The target is an HhH-GPD domain-containing protein from Pleosporales.

Target sequence: MSASYVLHCNNHIFWHANLTRTYMPPKDTRAAARRHGVRNGMDEREVKKVDSGYLGKDEDKSPAGDESKKSTTPKGIIKAIKLETLPNQHQKATPEQILEYLLSDAALQYCRPDDEARDIESHRADMITYSSQLLSPFEELLCAVVLSRPISHRLGLRTIRTILNKPYSLRDPLAIKTAGPKKVLKALEAACTQHKDKTADEISLLAEAVSNNDWHNDLSKLRAQSKNGVESEREVLRRSVKGLGKTGLDIFYRRVQWQWDEAFPFVDARTQAALGRMGLPKRAEEIEKLIESRWTDLNSGEGDGHDLETRKRRVFVVLLERAIGADLEKKIDQVLNEASKL

Starting binder sequence: MSEEKRREIAQYFYEYHKNLIENMGNEKAEEALESYSFRLANGEFGTFKEMLDAFIKEARGILDEDQIEDILDFAEEFIEEYKDLLKGQLE

Modelled complex:
């Protein structure tokens, strides 16, 4: 029976397909130079830009004092990105309400770009999207490579749903290698993404790296060769996968940790910032406790074939991803407002 | 360089690095990116390279070496992609 690396029905829970199809690797090895930074992560201090709610500090300034040029200069190029957020409302939502709301279907509208929501709603009950599913290890690695590009959240997520779904279905190394560089580039053109040539090259090189190292599609051999050590895994990935730096590895490990015991739990600095702005705990242990305390209400009874521990880890990852999504979409205040109503 | 070109370079540099630095989760680094892009747009640096070097110097006080390497890789890619725009700006 030929193994199939099959991802179905938005949940992609079958990861250990027998992957007997081996690609002959090209000999081109422009692997990025290895980098060694202390991965001691962000300290927590950077999450504290949430104003405490009283900060209407711009009235009664001297009339365009010397500094008012700074505030009035045409910083629209740059300052337009500093969103108008709702005033620093006192939200009455508890962490439990916030968690419950974020994990609900209603919260998705705030946690993803509106064009992804429209695409899901309009036609494709089985569409694979970054915001709606947890993916296979290879698919998560592919997404991390895409999201490591200098593109917006909206464009990154559009790129992902374009490449993972028909007609391109670039979901495993063999599919990518069989499609060839021209079809990979065509998929990126269909996504209307930026930096298409470089991204296409990195996607093709990723498929070659996984095949050439014989990691299997679930990356199980990478883990075994690294003796299930996250630091060793990160080093091998950084050395072997072009375009994957610390930030991309954090994106990958944030997503894959429900599947990989050595990776769980992990809260990267970006997630800590989002959790802090939302009023959720920032420490992994506290998030685990919060999920445990609410588990009866979260456990819908819809079996997906996963055991209890795996389901809790999936919820942990979904919570992190929804917090980040709401923060990237500038919708945290809306999430807090809706959660307070529970 | 012209004021229009200066603003264009500053805008593209900011947009190219914004999402990377946002994904680092460091608000001081985000503020630095905005500040240096704004200062370039306003003519506070003689060249793009002068701005970039100053930004990287400040970022080294904020971010770890791996994060700096990510930024430098993006800056290198930015320079290659926009090399026509950046003529005379890499000194």
């Amino acid at each position: 029976m030929s193994a199939s690396y099959v991802l179905h029905c938005n949940n992609h829970i079958f990861w250990h397909a027998n992957l007997t199809r081996t690609y002959m690797p090209p000999k081109d090895t422009r692997a990025a130079a290895r980098r060694h930074g202390v991965r001691n992560g962000m300290d927590e201090r950077e999450v504290k830009k949430v104003d405490s709610g009283y900060l209407g500090k711009d009235e009664d300034k001297s009339p365009a004092g010397d500094e008012s040029k700074k505030s009035t200069t045409p910083k629209g190029i740059i300052k337009a990105i500093k969103l108008e957020t709702l005033p620093n409302q006192h939200q009455k939502a508890t962490p439990e309400q916030i968690l419950e709301y974020l994990l609900s279907d209603a919260a998705l509208q705030y946690c993803r770009p509106d064009d992804e929501a429209r695409d899901i709603e309009s036609h494709r009950a089985d569409m694979i999207t970054y915001s709606s599913q947890l993916l296979s290890p290879f698919e998560e690695l592919l997404c991390a490579v895409v999201l490591s590009r200098p593109i917006s959240h909206r464009l990154g997520l559009r790129t992902i749903r374009t490449i993972l779904n028909k007609p391109y279905s670039l979901r495993d190394p063999l599919a990518i290698k069989t499609a060839g560089p021209k079809k990979v580039l065509k998929a990126l053109e269909a996504a209307c993404t930026q930096h298409k040539d470089k991204t296409a090259d990195e996607i093709s090189l990723l498929a070659e790296a996984v095949s050439n190292n014989d990691w299997h599609n679930d990356l199980s051999k990478l883990r075994a060769q690294s003796k299930n050590g996250v630091e060793s895994e990160r080093e091998v990935l950084r050395r072997s996968v072009k375009g994957l730096g610390k930030t991309g590895l954090d994106i990958f490990y944030r997503r894959v940790q429900w599947q990989w015991d050595e990776a769980f739990p992990f809260v990267d600095a970006r997630t800590q910032a989002a959790l802090g702005r939302m009023g959720l705990p920032k420490r992994a242990e506290e998030i685990e406790k919060l999920i445990e305390s609410r588990w009866t209400d979260l456990n819908s009874g819809e079996g997906d074939g996963h055991d209890l521990e795996t389901r809790k880890r999936r919820v942990f990852v979904v919570l992190l991803e929804r917090a980040i999504g709401a923060d990237l979409e500038k919708k945290i205040d809306q999430v807090l407002n809706e959660a307070s109503k529970l | 360089m012209s004021e229009e070109k200066r603003r264009e370079i500053a805008q593209y540099f900011y947009e190219y690095h914004k999402n990377l630095i946002e994904n680092m989760g460091n608000e001081k680094a985000e503020e630095a990116l905005e500040s240096y892009s704004f200062r370039l747009a306003n003519g506070e640096f003689g060249t793009f390279k002068e701005m970039l070097d100053a930004f990287i110097k400040e970022a080294r006080g904020i971010l770890d070496e791996d994060q700096i390497e990510d930024i430098l890789d993006f800056a290198e890619e930015f320079i290659e992609e926009y090399k026509d725009l950046l003529k005379g700006q890499l000194e």

All structures and outcomes here are computed predictions, not laboratory measurements.

## Mutant 1: F38P

For the binder carrying F38P, predicted association with the target is strongly disfavored relative to the starting design. Binder Phe38, in helix 2, has no lasting target contact, yet the mutant cannot be placed reliably on the target. Proline lacks a backbone amide hydrogen and may disrupt the helix. The starting design remains the running best.

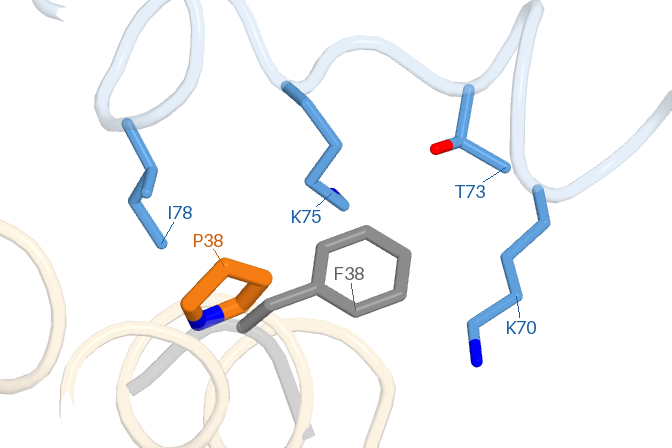
F38P overlaid on the earlier pose, with the old side chain gray, the new one orange, and target Lys70, Thr73, Lys75 and Ile78 blue. Only one of the repeated predictions is pictured each time, with dashes for its possible hydrogen bonds; the discussion ignores those that don't recur across predictions.

## Mutant 2: Q67D

Relative to the running best, Q67D makes a much poorer predicted binder and is dropped. Binder Gln67, in helix 4, rests against target Lys246; with aspartate, no clear binding mode emerges. An acid beside lysine looks attractive, but this short, charged side chain may be poorly positioned to pair with it.

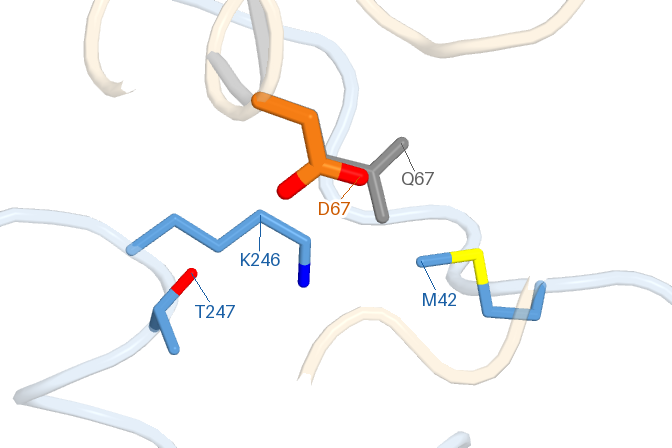
Q67D overlaid on the earlier pose, with target Met42, Lys246 and Thr247.

## Mutant 3: K18Y

Predicted binding by the K18Y mutant trails far behind the running best, so lysine stays. Binder Lys18, in helix 1, has no persistent target partner, and the mutant's placement is uncertain. The contacts do not explain why trading a charge for an aromatic ring costs so much.

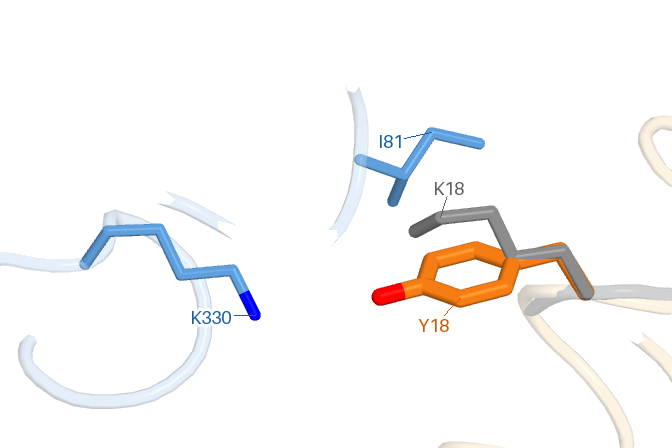
K18Y overlaid on the earlier pose, with target Ile81 and Lys330.

## Mutant 4: L72E

As a result of L72E, predicted affinity is gained. Neither leucine nor glutamate at this helix 4 position consistently touches the target. The binder shifts, and its Asp70 loses a salt bridge to target Arg238. The benefit is presumably indirect, since no new contact accounts for it. L72E is carried forward.

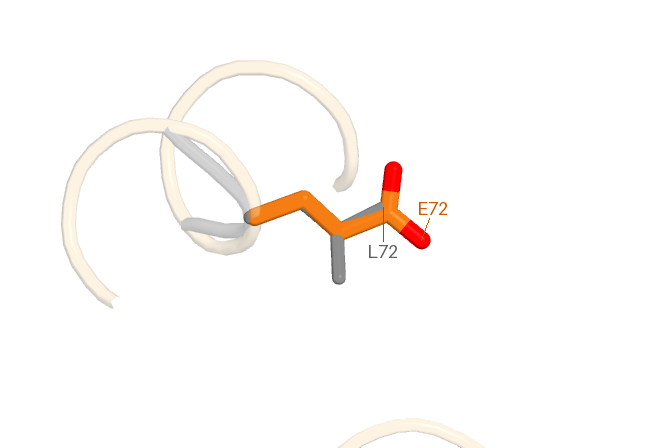
L72E with the old binder overlaid on the new pose and no target residue near enough to draw.

## Mutant 5: E31T

Owing to E31T, the modelled complex weakens sharply, and the substitution is discarded. Binder Glu31, in helix 2, makes no sustained target contact, and the mutant has no dependable placement. Threonine branches close to the backbone and may destabilize the helix.

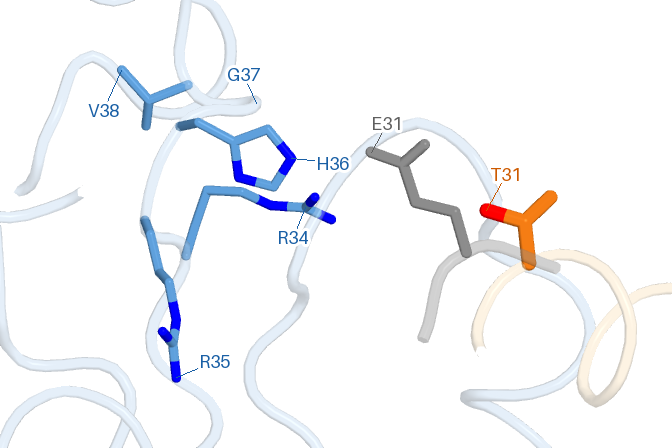
E31T with target Arg34, Arg35, His36, Gly37 and Val38.

## Mutant 6: E58D

With E58D, predicted association is disfavored relative to the running best, which keeps glutamate. The pose shifts, although neither acid at this helix 3 position holds a target contact. Charge is conserved, so aspartate's lower helix propensity is a possible cause.

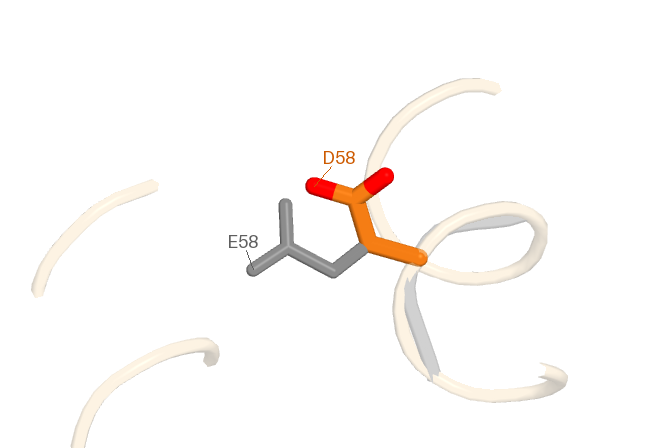
E58D with the old binder overlaid on the new pose and no target residue within drawing range.

## Mutant 7: R39Q and E77K

Together, R39Q and E77K make a far poorer predicted binder, and neither is kept. Binder Arg39, in helix 2, has no regular target partner, whereas Glu77, in helix 4, forms a salt bridge with target Arg149. The mutant finds no convincing pose. Reversing the charge beside arginine plausibly causes repulsion, but the two substitutions' effects cannot be separated.

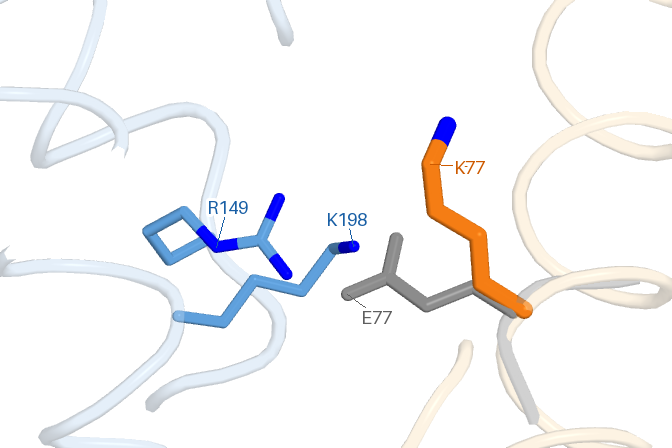
E77K overlaid on the earlier pose, with target Arg149 and Lys198.

## Mutant 8: N23D

Computed binding by the N23D mutant trails that of the running best, so asparagine stays. Binder Asn23 only brushes target Leu147, Thr247, Ile251 and Arg270 from helix 1. Aspartate forms a salt bridge with target Arg238, lies against Gly245 and Lys246, and hydrogen-bonds to the Lys246 backbone. These attractive contacts belong to a different pose, so they do not simply add to the existing interface.

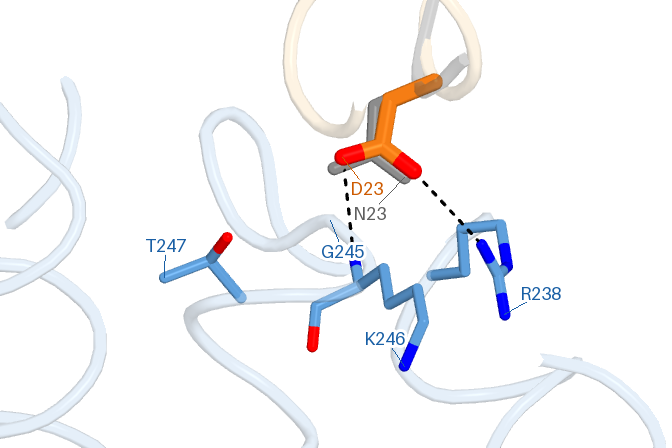
N23D with the old binder overlaid on the new pose, beside target Arg238, Gly245, Lys246 and Thr247.

## Mutant 9: N19Q

As a result of N19Q, much predicted affinity is lost, and the mutant is set aside. Binder Asn19, in helix 1, hydrogen-bonds to the backbone of target Leu147, Arg149 and Ile151 and nestles against Ile151. With glutamine, the binding mode becomes uncertain. Its extra methylene probably moves the amide out of register with those backbone groups.

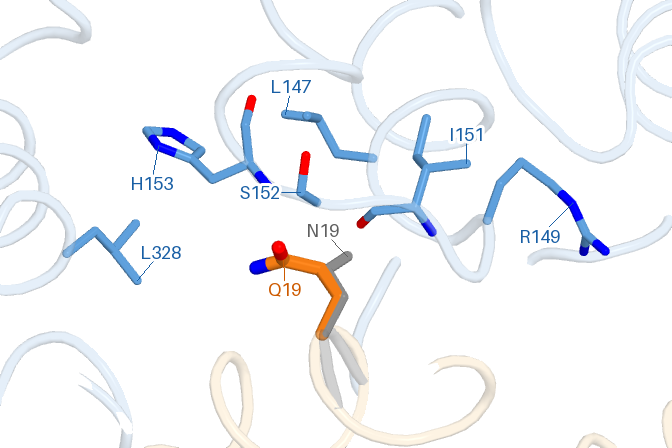
N19Q overlaid on the earlier pose, with target residues including Leu147, Arg149 and Ile151.

## Mutant 10: Q67N

Owing to Q67N, the modelled complex strengthens. Binder Asn67 still leans on target Lys246, while a shift brings binder Asn23 against target Thr247. The shorter amide may allow a better fit. Similarly sized aspartate fares badly in the starting design, so shortening alone seems insufficient. Q67N joins L72E in the running best.

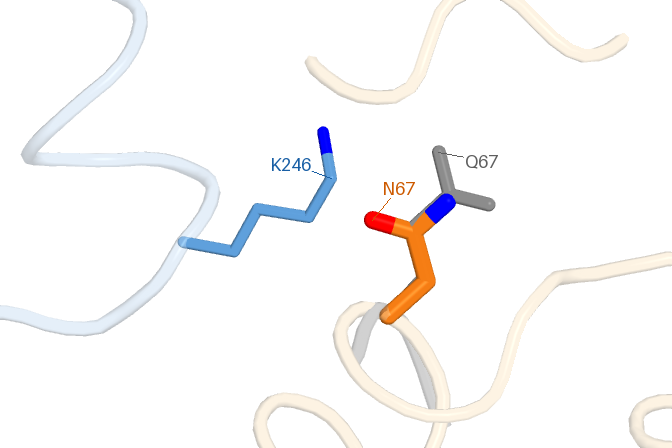
Q67N with target Lys246.

## Mutant 11: D66G

For the binder carrying D66G, predicted association is favored over the running best. Binder Asp66, in helix 4, sits against target Lys246, which glycine only grazes. The pose shifts, and binder Asn23 loses its packing with target Thr247. Removing a side chain may let the helix settle differently, though the contacts reveal no clear cause. D66G is kept.

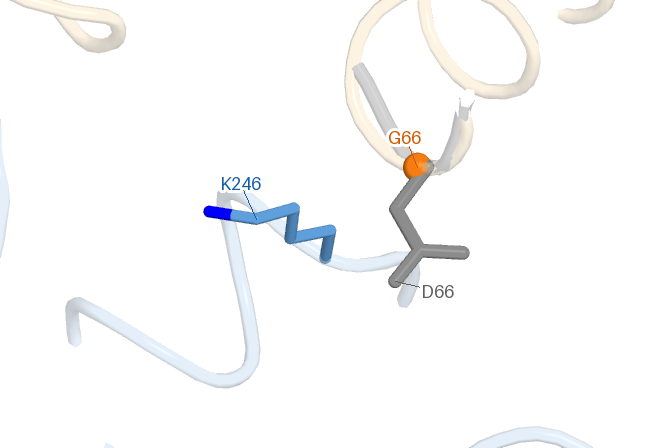
D66G with the old binder overlaid on the new pose, beside target Lys246.

## Mutant 12: Y12K and F74M

Relative to the running best, Y12K and F74M make a better predicted binder. Binder position 12, in helix 1, has no lasting target contact with either residue. In helix 4, Phe74 lies against target Arg149 and Pro150, while Met74 retains only Pro150. As the pose shifts, binder Asn19 gains a hydrogen bond to the target's Leu147 backbone. Flexible methionine may suit this loop, but neither substitution can be credited alone. Both are carried forward.

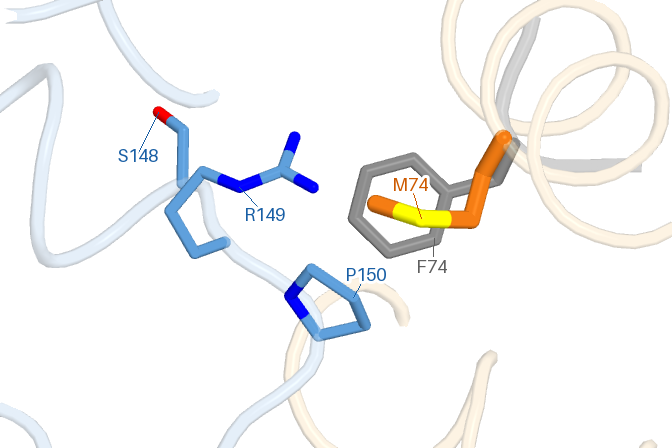
F74M with target Ser148, Arg149 and Pro150.

## Mutant 13: D70Y

Predicted binding by the D70Y mutant falls far below that of the running best, so aspartate stays. Binder Asp70, in helix 4, fits against target Gly245 and Lys246, hydrogen-bonding to the Lys246 and Thr247 backbone and the Thr247 side chain. A compact carboxylate suits such a cluster of donors. Bulky tyrosine probably cannot reproduce that arrangement, and the mutant has no reliable placement.

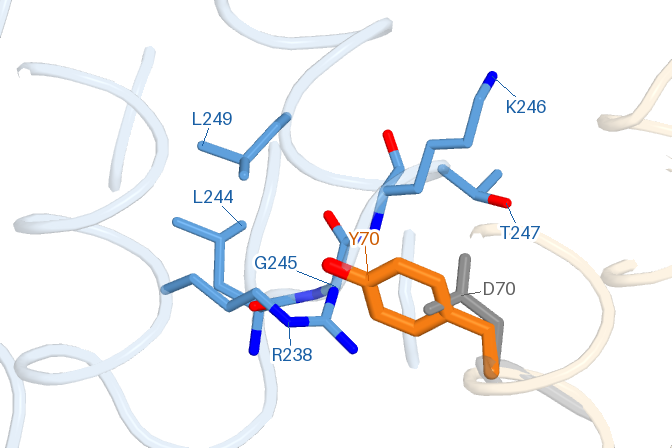
D70Y overlaid on the earlier pose, with target residues including Gly245, Lys246 and Thr247.

## Mutant 14: N67E

With N67E, predicted affinity is essentially neither gained nor lost. Binder Asn67 by now only skims target Lys246 and Thr247. In a shifted pose, glutamate rests against Lys246 and forms a salt bridge with it, and binder Asp64 also pairs with that lysine. The cost of shedding water may offset these attractions. Glutamate's reach, or the changed background, may explain why it is tolerated where aspartate is not. The running best keeps Asn67.

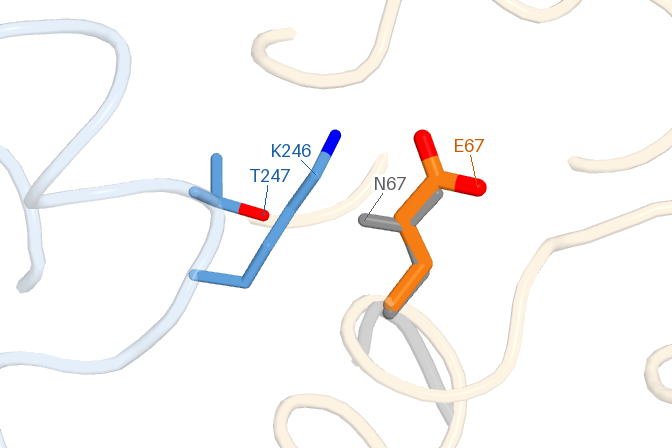
N67E with target Lys246 and Thr247.

## Mutant 15: Y16T and N67R

Owing to Y16T and N67R, the modelled complex weakens greatly, and both are dropped. Binder Tyr16, in helix 1, lies against target Pro150 and His195, while Asn67 lightly touches target Lys246 and Thr247. The mutant has no well-defined pose. Losing the aromatic ring, placing a positive charge near lysine, or both could be responsible.

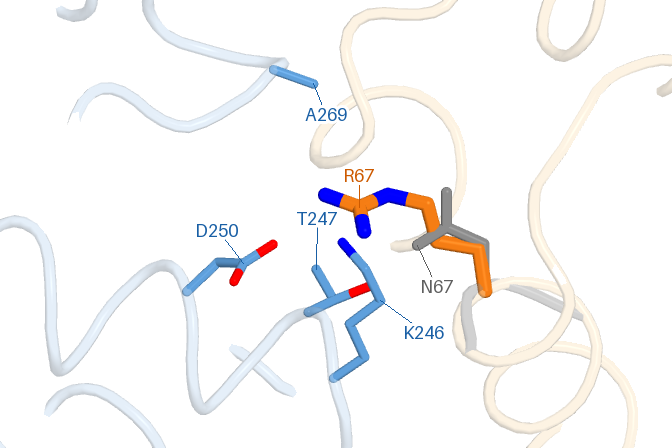
N67R overlaid on the earlier pose, with target Lys246, Thr247, Asp250 and Ala269.

## Mutant 16: E69R

For the binder carrying E69R, predicted association is on par with the running best, which stays unchanged. Binder Glu69, in helix 4, forms a salt bridge with target Arg238; arginine instead puts like charges close together in a shifted pose. This pairing appears to contribute little, perhaps because water screens it.

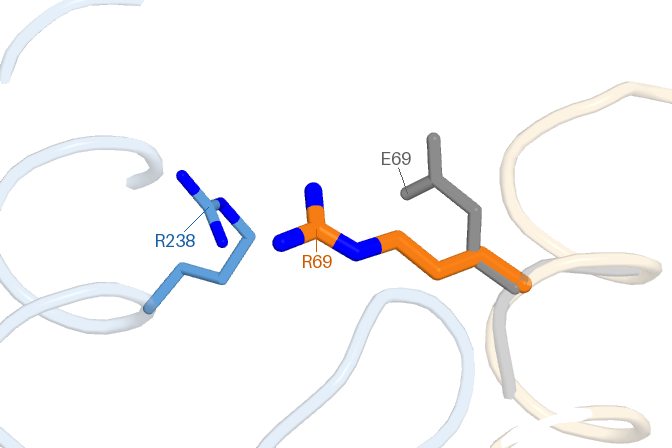
E69R with target Arg238.

## The resulting design

The overall best is mutant 12, which carries Y12K, D66G, Q67N, L72E and F74M. It is predicted to bind far better than the starting design, with a confidently modelled interface.

Final binder sequence: MSEEKRREIAQKFYEYHKNLIENMGNEKAEEALESYSFRLANGEFGTFKEMLDAFIKEARGILDEGNIEDIEDMAEEFIEEYKDLLKGQLE

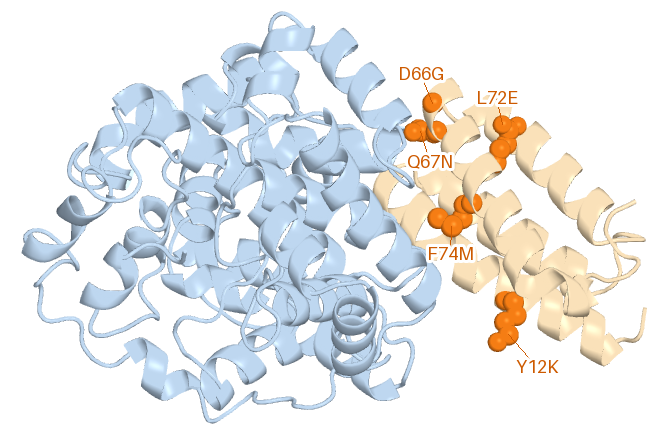
The final complex, with the target pale blue, the binder pale orange, and side chains that differ from the start as orange spheres.

## What this target wants

The predictions favor an interface built on binder helices 1 and 4, with short polar side chains meeting the target's backbone: Asn19 at target Leu147, Arg149 and Ile151, and Asp70 at target Lys246 and Thr247. Aromatic Tyr16 and hydrophobic Met74 of the binder cover target Pro150, and acidic Glu77 pairs with target Arg149 and Lys198, although these three positions are only changed in double mutants. Binder Leu20, the Glu22 backbone and Glu81 add untested contacts with target Thr247, Arg270 and His195, respectively.

Near target Lys246, the predictions favor small, neutral Gly66 and Asn67 on the binder. They also favor binder Glu72, which has no direct partner, and Lys12 in combination with Met74. Salt bridges from binder positions 67 and 69 offer no clear advantage.

The predictions argue against larger side chains at binder positions 19 and 70, aspartate at 23 or 67, and the pairs R39Q with E77K and Y16T with N67R. They also disfavor F38P, E31T, E58D and K18Y, so a position without a steady target contact is not necessarily free to change.